Scientist: The target is an archaeal HEPN domain-containing protein.

Target sequence: MEKLNEFSQKASKYFQAADHMVNVTYPVVKDPKVLLLAITHLNNAFENAISALIYYDYHFKRITNFPNEFGDKLDIFRRYTCTKYNIPRETVQTILDVKSIYQDHKSSEMEFRRRNNFVIASKNYRLRTINSEKLKRFLVLAKPLLTKVFEVKKLNDRRIN

Starting minibinder: MSDERIRRLAEIIFKVYIVNGMTAEQLVEMAKDVADTKGMSPEDEAKLISIALRLIIEYKASQ

Predicted complex (target, then binder):
Amino acid sequence: MEKLNEFSQKASKYFQAADHMVNVTYPVVKDPKVLLLAITHLNNAFENAISALIYYDYHFKRITNFPNEFGDKLDIFRRYTCTKYNIPRETVQTILDVKSIYQDHKSSEMEFRRRNNFVIASKNYRLRTINSEKLKRFLVLAKPLLTKVFEVKKLNDRRIN
Amino acid sequence: MSDERIRRLAEIIFKVYIVNGMTAEQLVEMAKDVADTKGMSPEDEAKLISIALRLIIEYKASQ
């Protein structure tokens, strides 16, 4: 259960960093590149949150595999975990959207600033726009997942004692 | 920036123009934003825009 604590703490830490970047740093700095950093942190928060829930069920033998690759973890999450923990559909969509934006940013050959937006050309040449309002919505929709991770950690802490 | 890299950017700008149904004016605006974001010289920016507009002309001629 050391891994459950590690995943849970990282999920919270990355989420709080993303929240701070969007709600505190960005209003002062006003550089849309801060929003890209927030996307990276939010993607990391989701990866650790999903890993925490899957590891918990793996440890108690409710699922048979704890894969190394996040793509495989995401498959387990979508097939099994999100239903078990009653994760809202819009939270699941937010996880996928943030991952998609993160991947587009990592692979994009063309990105640019435009006023309060940051624009990424995806590999199919469609434009994806990021702004602080979109990120604030992502942060709100992320909370149900982080709440479930916190609840699972508390439940586990009672079992140890 | 190298001429090869400027040409590649122009090709991407053109593909974005096609896929997103942009006007030539919107393409030029986007090219200026790209050049500004990358810190391109005025000379390189003009080259980028010139190549992208030439791609539009060639495309329309092929229709």
């Amino acid at each position: 259960m050391e891994k459950l604590n590690e995943f849970s703490q990282k999920a919270s830490k990355y989420f709080q960093a993303a929240d701070h970047m969007v709600n505190v740093t960005y209003p002062v700095v006003k550089d849309p590149k801060v929003l890209l950093l927030a996307i990276t942190h939010l993607n990391n928060a989701f990866e650790n949150a999903i890993s925490a829930l899957i590891y918990y069920d793996y440890h108690f033998k409710r699922i048979t595999n704890f894969p190394n690759e996040f793509g495989d973890k995401l498959d387990i999450f979508r097939r099994y975990t999100c239903t078990k923990y009653n994760i809202p559909r819009e939270t699941v969509q937010t996880i996928l959207d943030v991952k998609s934006i993160y991947q587009d940013h990592k692979s994009s050959e063309m990105e640019f600033r435009r006023r309060n937006n940051f624009v990424i050309a995806s590999k199919n040449y469609r434009l994806r726009t990021i702004n602080s309002e979109k990120l604030k919505r992502f942060l709100v929709l992320a909370k149900p997942l982080l709440t479930k991770v916190f609840e699972v950690k508390k439940l586990n802490d009672r079992r140890i004692n | 920036m190298s001429d090869e890299r400027i040409r590649r950017l122009a090709e991407i700008i053109f593909k974005v123009y096609i896929v997103n149904g942009m006007t030539a004016e919107q393409l030029v605006e986007m090219a200026k934003d790209v050049a500004d974001t990358k810190g391109m010289s005025p000379e390189d920016e003009a080259k980028l825009i010139s190549i992208a507009l030439r791609l539009i002309i060639e495309y329309k001629a092929s229709q």

Colleague: The structures and outcomes here are all computed predictions, untested by experiment.

Scientist: The first variant changes binder Glu29 to Trp and Val34 to Phe, both in helix 2. Glu29 grazes target Arg114, and Val34 rests against target Met110 and Phe112. Would this raise or lower binding?

Colleague: Neither; predicted binding is about unchanged, so the starting design remains the incumbent. Trp29 also just grazes the arginine. Phe34 keeps only target Met110, which binder Val16 and Met30 no longer touch. The extra bulk seems to rearrange the packing without improving it.

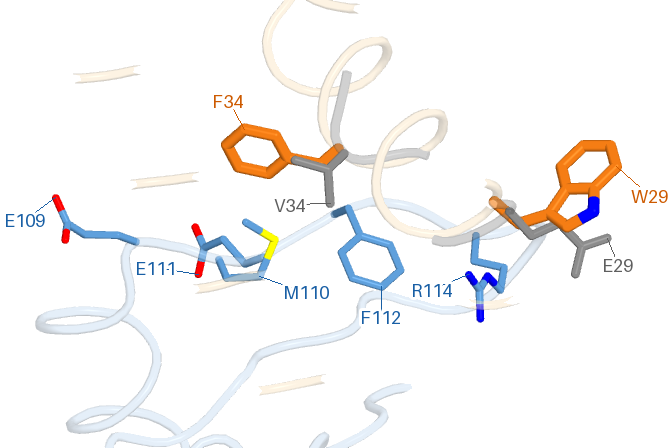
Val34 to Phe and Glu29 to Trp near target Met110, Phe112 and Arg114, with old side chains gray, new ones orange and target residues blue. Here and below, any dashes link polar atoms that lie close in one sampled model; only those that persist from model to model count as bonds in the text.

Scientist: Binder Lys15, in helix 1, lies against target Tyr125, while binder Asp33 touches target Phe112 and forms a salt bridge with Arg114. Should Lys15 to Gln with Asp33 to His bind better or worse?

Colleague: Worse, by prediction. Gln15 retains the tyrosine contact, and His33 touches both of the aspartate's partners but loses the salt bridge. That loss may matter, even though binder Glu29 now pairs with target Arg114.

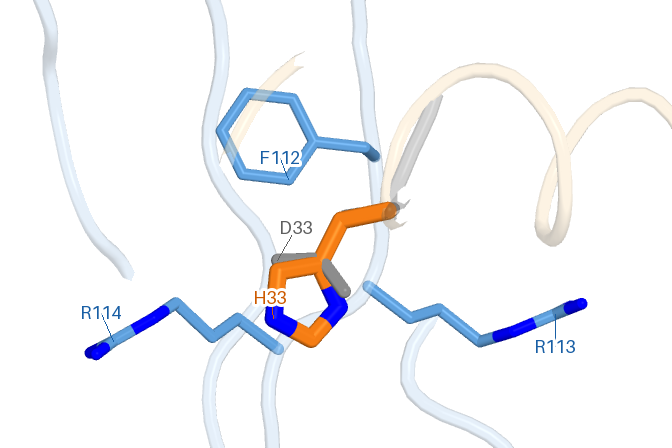
Asp33 to His beside target Phe112, Arg113 and Arg114.

Scientist: How should Val19 to Ala with Asp36 to Glu rank? Binder Val19 sits against target Tyr125 and Arg126, and binder Asp36 brushes target Arg113.

Colleague: Above the incumbent in predicted binding, so both mutations carry forward. Ala19 touches only the tyrosine, and Glu36 has no lasting target contact. Binder Asn20 gains packing against target Leu127, while binder Arg8 loses its salt bridge to target Glu109. A smaller residue at 19 may let its neighbour settle closer, though neither mutation is tested alone.

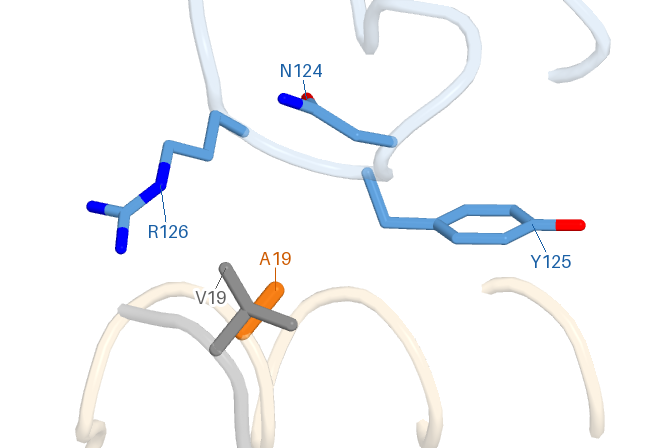
Val19 to Ala beside target Asn124, Tyr125 and Arg126.

Scientist: What would Met22 to Phe with Val34 to Phe do to complex formation? Binder Met22 is a loop residue with no steady target partner, and Val34 contacts target Met110 and Phe112.

Colleague: Complex formation is predicted to be disfavoured. Phe22 reaches target Leu127, and Phe34 keeps both partners. However, binder Asn20 loses its packing on that leucine, and binder Leu9 and Val16 lose target Met110. The rings may displace contacts that already fit well.

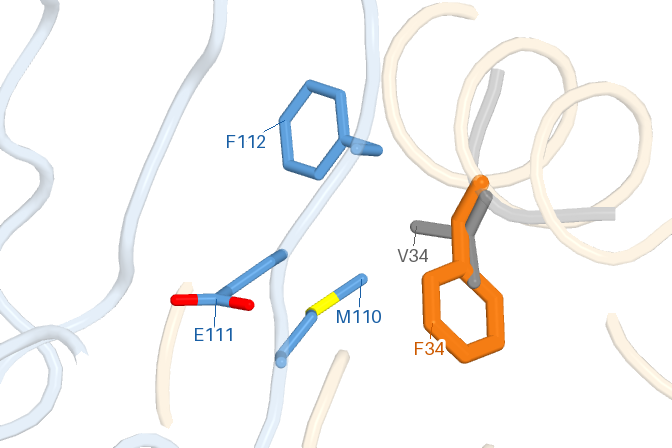
Val34 to Phe beside target Met110, Glu111 and Phe112.

Scientist: In helix 1, binder Ile13 touches target Met110, and binder Lys15 touches target Tyr125. Would Ile13 to Ala with Lys15 to Arg raise or lower binding?

Colleague: Binding is expected to stay about the same, and the incumbent stands. Arg15 keeps the tyrosine contact, plausibly because it is long and positive like lysine. Ala13 hardly reaches the methionine and binder Val16 loses it, while binder Arg8 regains its salt bridge to target Glu109. These shifts may offset each other.

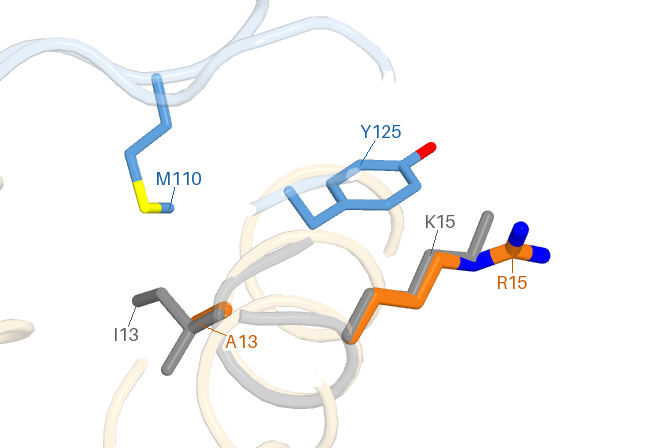
Lys15 to Arg and Ile13 to Ala with target Met110 and Tyr125.

Scientist: Should Ile13 to Met with Ala19 to Gln bind better or worse than the incumbent? Those binder residues currently meet target Met110 and Tyr125, respectively.

Colleague: It is predicted to bind worse. Both contacts persist, and Gln19 adds target Arg126, so the contacts alone don't explain the decline. Longer, flexible side chains may cost more to hold in place.

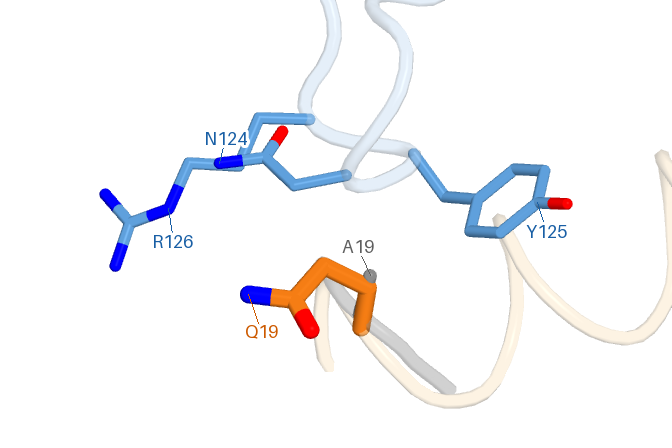
Ala19 to Gln near target Asn124, Tyr125 and Arg126.

Scientist: Where would Leu9 to Arg with Lys15 to Thr rank? In the incumbent, binder Leu9 leans on target Met110, and Lys15 on target Tyr125.

Colleague: Far below it in predicted binding. Arg9 only skims the methionine, while Thr15 still touches the tyrosine. A charged group probably suits the methionine less than leucine does, and threonine's branching is less favourable in a helix. Either could contribute.

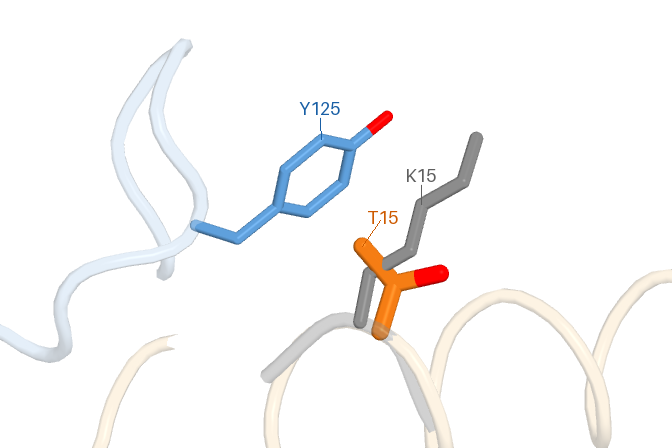
Lys15 to Thr beside target Tyr125.

Scientist: Predict complex formation for Ile12 to Val with Asp33 to Met. Binder Ile12 spans target Glu109, Met110 and Tyr125, and Asp33 touches target Phe112 while pairing with target Arg114.

Colleague: It is predicted to be less favourable. Val12 keeps the same partners with a shorter side chain. Met33 lies against the phenylalanine and arginine but cannot form a salt bridge. As with histidine there, packing may be a poor substitute for negative charge, though the smaller Val12 could also matter.

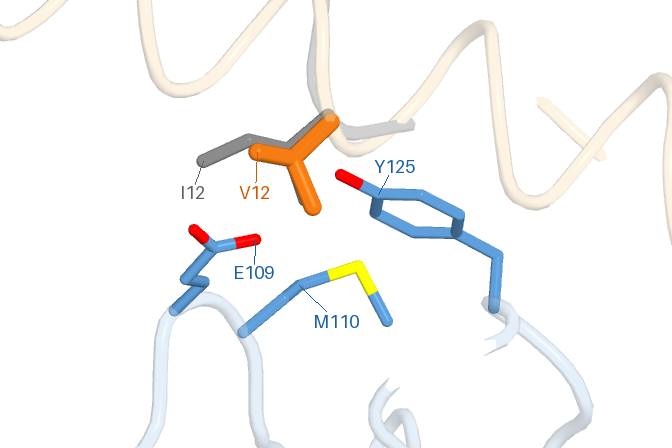
Ile12 to Val among target Glu109, Met110 and Tyr125.

Scientist: Would Ile13 to Ala with Asp33 to Ser raise or lower binding? Binder Ile13 contacts target Met110, and Asp33 contacts target Phe112 and Arg114.

Colleague: Lower it greatly, the prediction says. Ser33 keeps the phenylalanine but loses the salt bridge. Ala13 still meets the methionine, binder Val16 loses it, and binder Arg8 pairs with target Glu109. Since Ala13 is tolerated alongside Arg15, suspicion falls mainly on removing the aspartate.

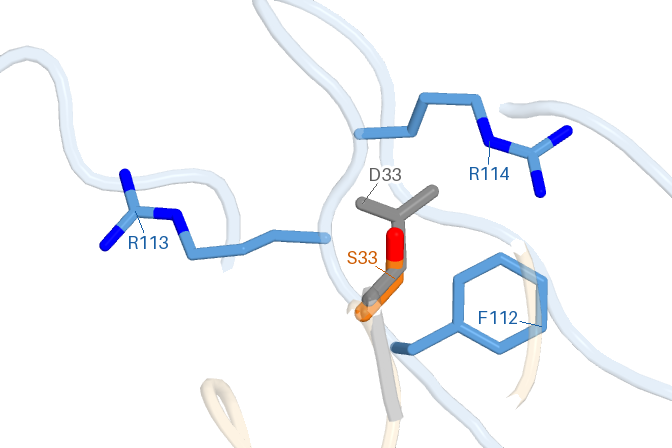
Asp33 to Ser near target Phe112, Arg113 and Arg114.

Scientist: Take Glu29 to Asn with Val34 to Ala. Binder Glu29 just reaches target Arg114, and Val34 nestles against target Met110 and Phe112. Should this bind better or worse?

Colleague: Much worse, as modelled. Asn29 remains marginal to the interface, and Ala34 scarcely reaches either of valine's partners. Leaving that hydrophobic patch underfilled is the likelier cause.

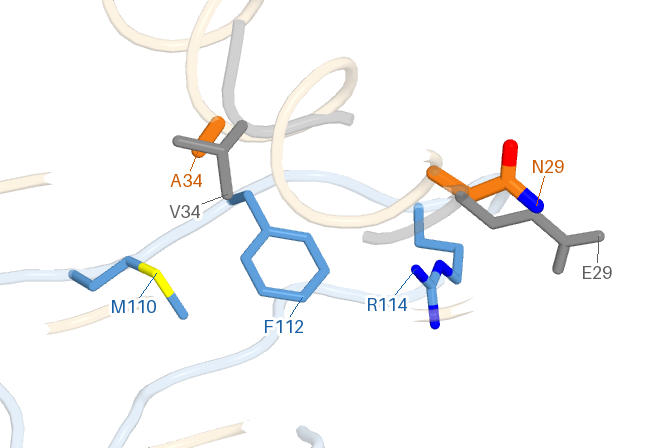
Val34 to Ala and Glu29 to Asn with target Met110, Phe112 and Arg114.

Scientist: How should Leu9 to Gly with Ala19 to Pro rank? These binder residues touch target Met110 and Tyr125, respectively.

Colleague: Far below the incumbent in computed binding. Gly9 has no stable target contact, and binder Ile12 loses target Tyr125. Pro19 keeps the tyrosine and adds packing and a backbone hydrogen bond to target Arg126. Glycine and proline both tend to destabilise helices, which may outweigh those gains.

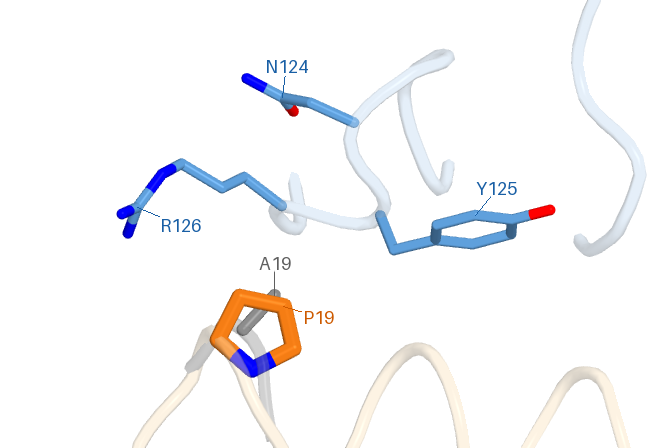
Ala19 to Pro beside target Asn124, Tyr125 and Arg126.

Scientist: How would Val16 to Ile with Ala19 to Arg affect complex formation? Binder Val16 sits among target Met110, Tyr125 and Leu127, and Ala19 touches that tyrosine.

Colleague: It is predicted to be essentially unaffected, so neither mutation is kept. Ile16 adds target Ala121 to valine's contacts. Arg19 keeps the tyrosine and meets target Arg126, bringing like charges together. Binder Asn20 loses its hydrogen bond to target Leu127, and binder Met30 loses target Met110. Fuller packing may be cancelled by these costs.

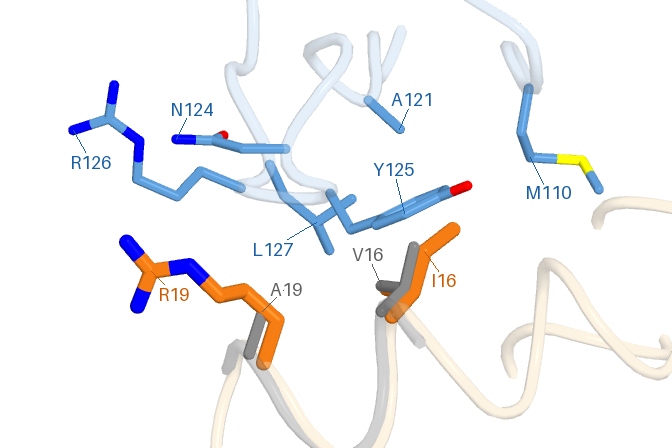
Val16 to Ile and Ala19 to Arg among target Met110, Ala121, Tyr125, Arg126 and Leu127.

Scientist: Would Val34 to Met with Thr37 to Trp raise or lower binding? Binder Val34 meets target Met110 and Phe112. Binder Thr37 touches that phenylalanine and hydrogen-bonds to the backbone of target Arg113.

Colleague: Predicted binding falls sharply. Trp37 spreads over target Lys33, Leu36, Glu111, Phe112, Arg113 and Phe118, hydrogen-bonding to Glu111, and binder Arg5 and Lys38 engage target Glu109. But threonine's backbone bond is gone, Met34 loses target Phe112, and binder Leu9 and Val16 lose target Met110. The new contacts apparently cannot repay the disturbance at the centre.

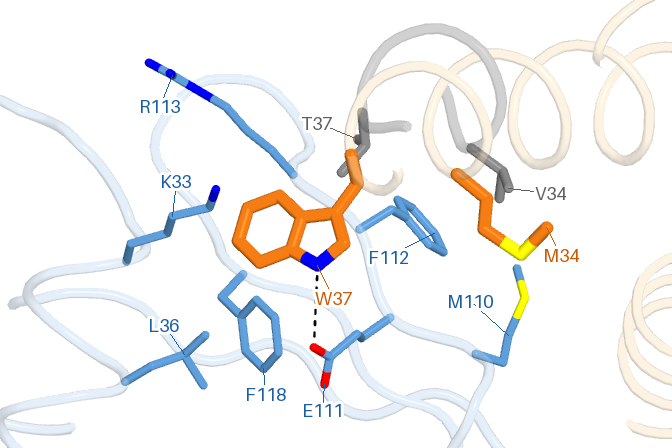
Thr37 to Trp and Val34 to Met with target Lys33, Leu36, Met110, Glu111, Phe112, Arg113 and Phe118.

Scientist: Should Ile13 to Trp with Asn20 to Tyr bind better or worse? Binder Ile13 touches target Met110. Binder Asn20 hydrogen-bonds to the backbone of target Tyr125 and Leu127 and rests against that leucine.

Colleague: Far worse, by prediction. The binder cannot be placed reliably on the target, so its new contacts are unknown. Tyrosine probably cannot reproduce the small amide's hydrogen bonds, and either ring might crowd the interface.

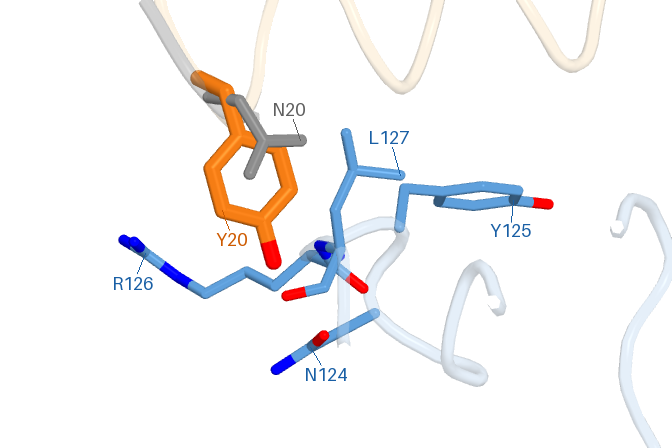
Asn20 to Tyr, with the variant overlaid on the incumbent's pose, near target Asn124, Tyr125, Arg126 and Leu127.

Scientist: Where does Asn20 to Asp with Thr37 to Phe rank? Both binder residues hydrogen-bond to the target backbone, Asn20 at Tyr125 and Leu127, and Thr37 at Arg113.

Colleague: Far below the incumbent in expected binding. Asp20 forms a salt bridge with target Arg126, Phe37 contacts target Glu111, Phe112 and Phe118, and binder Met30 loses target Met110. Neither new side chain is a hydrogen-bond donor, and losing the backbone bonds at both positions is a likely cause.

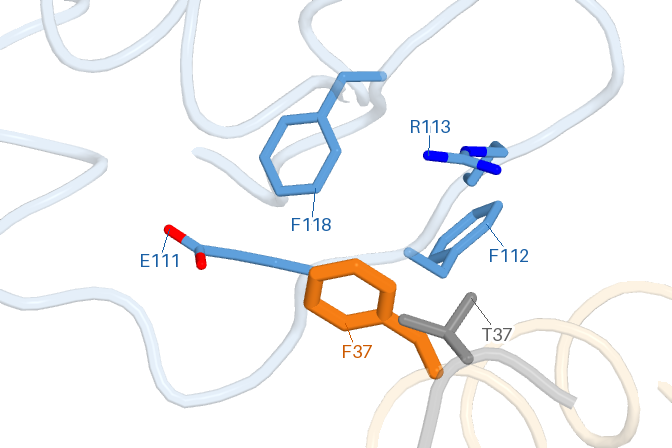
Thr37 to Phe near target Glu111, Phe112, Arg113 and Phe118.

Scientist: Predict complex formation for Val16 to Ile with Ala46 to Arg. Binder Val16 touches target Met110, Tyr125 and Leu127, while binder Ala46, in helix 3, has no consistent target contact.

Colleague: Complex formation is predicted to be favoured, and this variant becomes the incumbent. Ile16 again keeps those partners and adds target Ala121, while binder Met30 loses target Met110. Isoleucine may fill the hydrophobic space better, this time without repulsion from binder Arg19. Arg46 gains no steady target partner, but an indirect contribution remains possible.

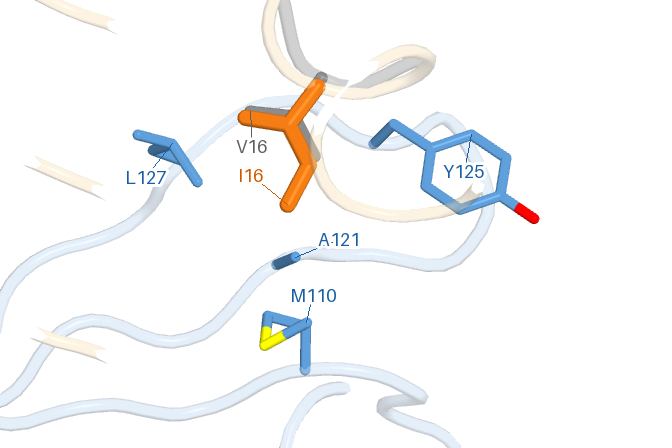
Val16 to Ile among target Met110, Ala121, Tyr125 and Leu127.

Scientist: Which design is best overall?

Colleague: The one carrying Val16 to Ile, Val19 to Ala, Asp36 to Glu and Ala46 to Arg. Its predicted binding is far better than the starting design's, and its interface is modelled with confidence.

Final sequence: MSDERIRRLAEIIFKIYIANGMTAEQLVEMAKDVAETKGMSPEDERKLISIALRLIIEYKASQ

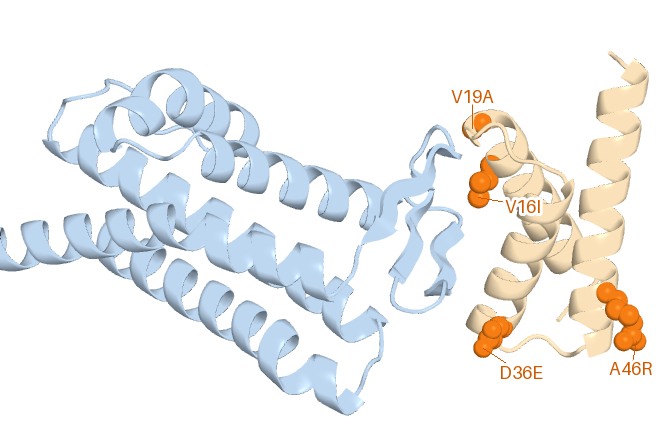
The whole final complex, with the target pale blue, the binder pale orange and side chains that differ from the start as orange spheres.

Scientist: What does this target want from a binder?

Colleague: The predictions favour medium-sized hydrophobic side chains against the target's strands at Met110, Phe112, Tyr125 and Leu127. Binder Ile12, Ile16 and Val34 supply these, supported by Ile13 and Met30. Beside target Tyr125, they favour lysine or arginine at binder position 15 and a small alanine at 19.

They also favour keeping the binder's polar anchors: Asn20 and Thr37 for hydrogen bonds to the target backbone, and a negative Asp33 opposite target Arg114. Because the mutations come in pairs, these individual roles are inferences. On that basis, avoid trading the anchors for bulk, shrinking or enlarging Val34, putting positive charge beside target Arg126, or introducing glycine or proline into helix 1.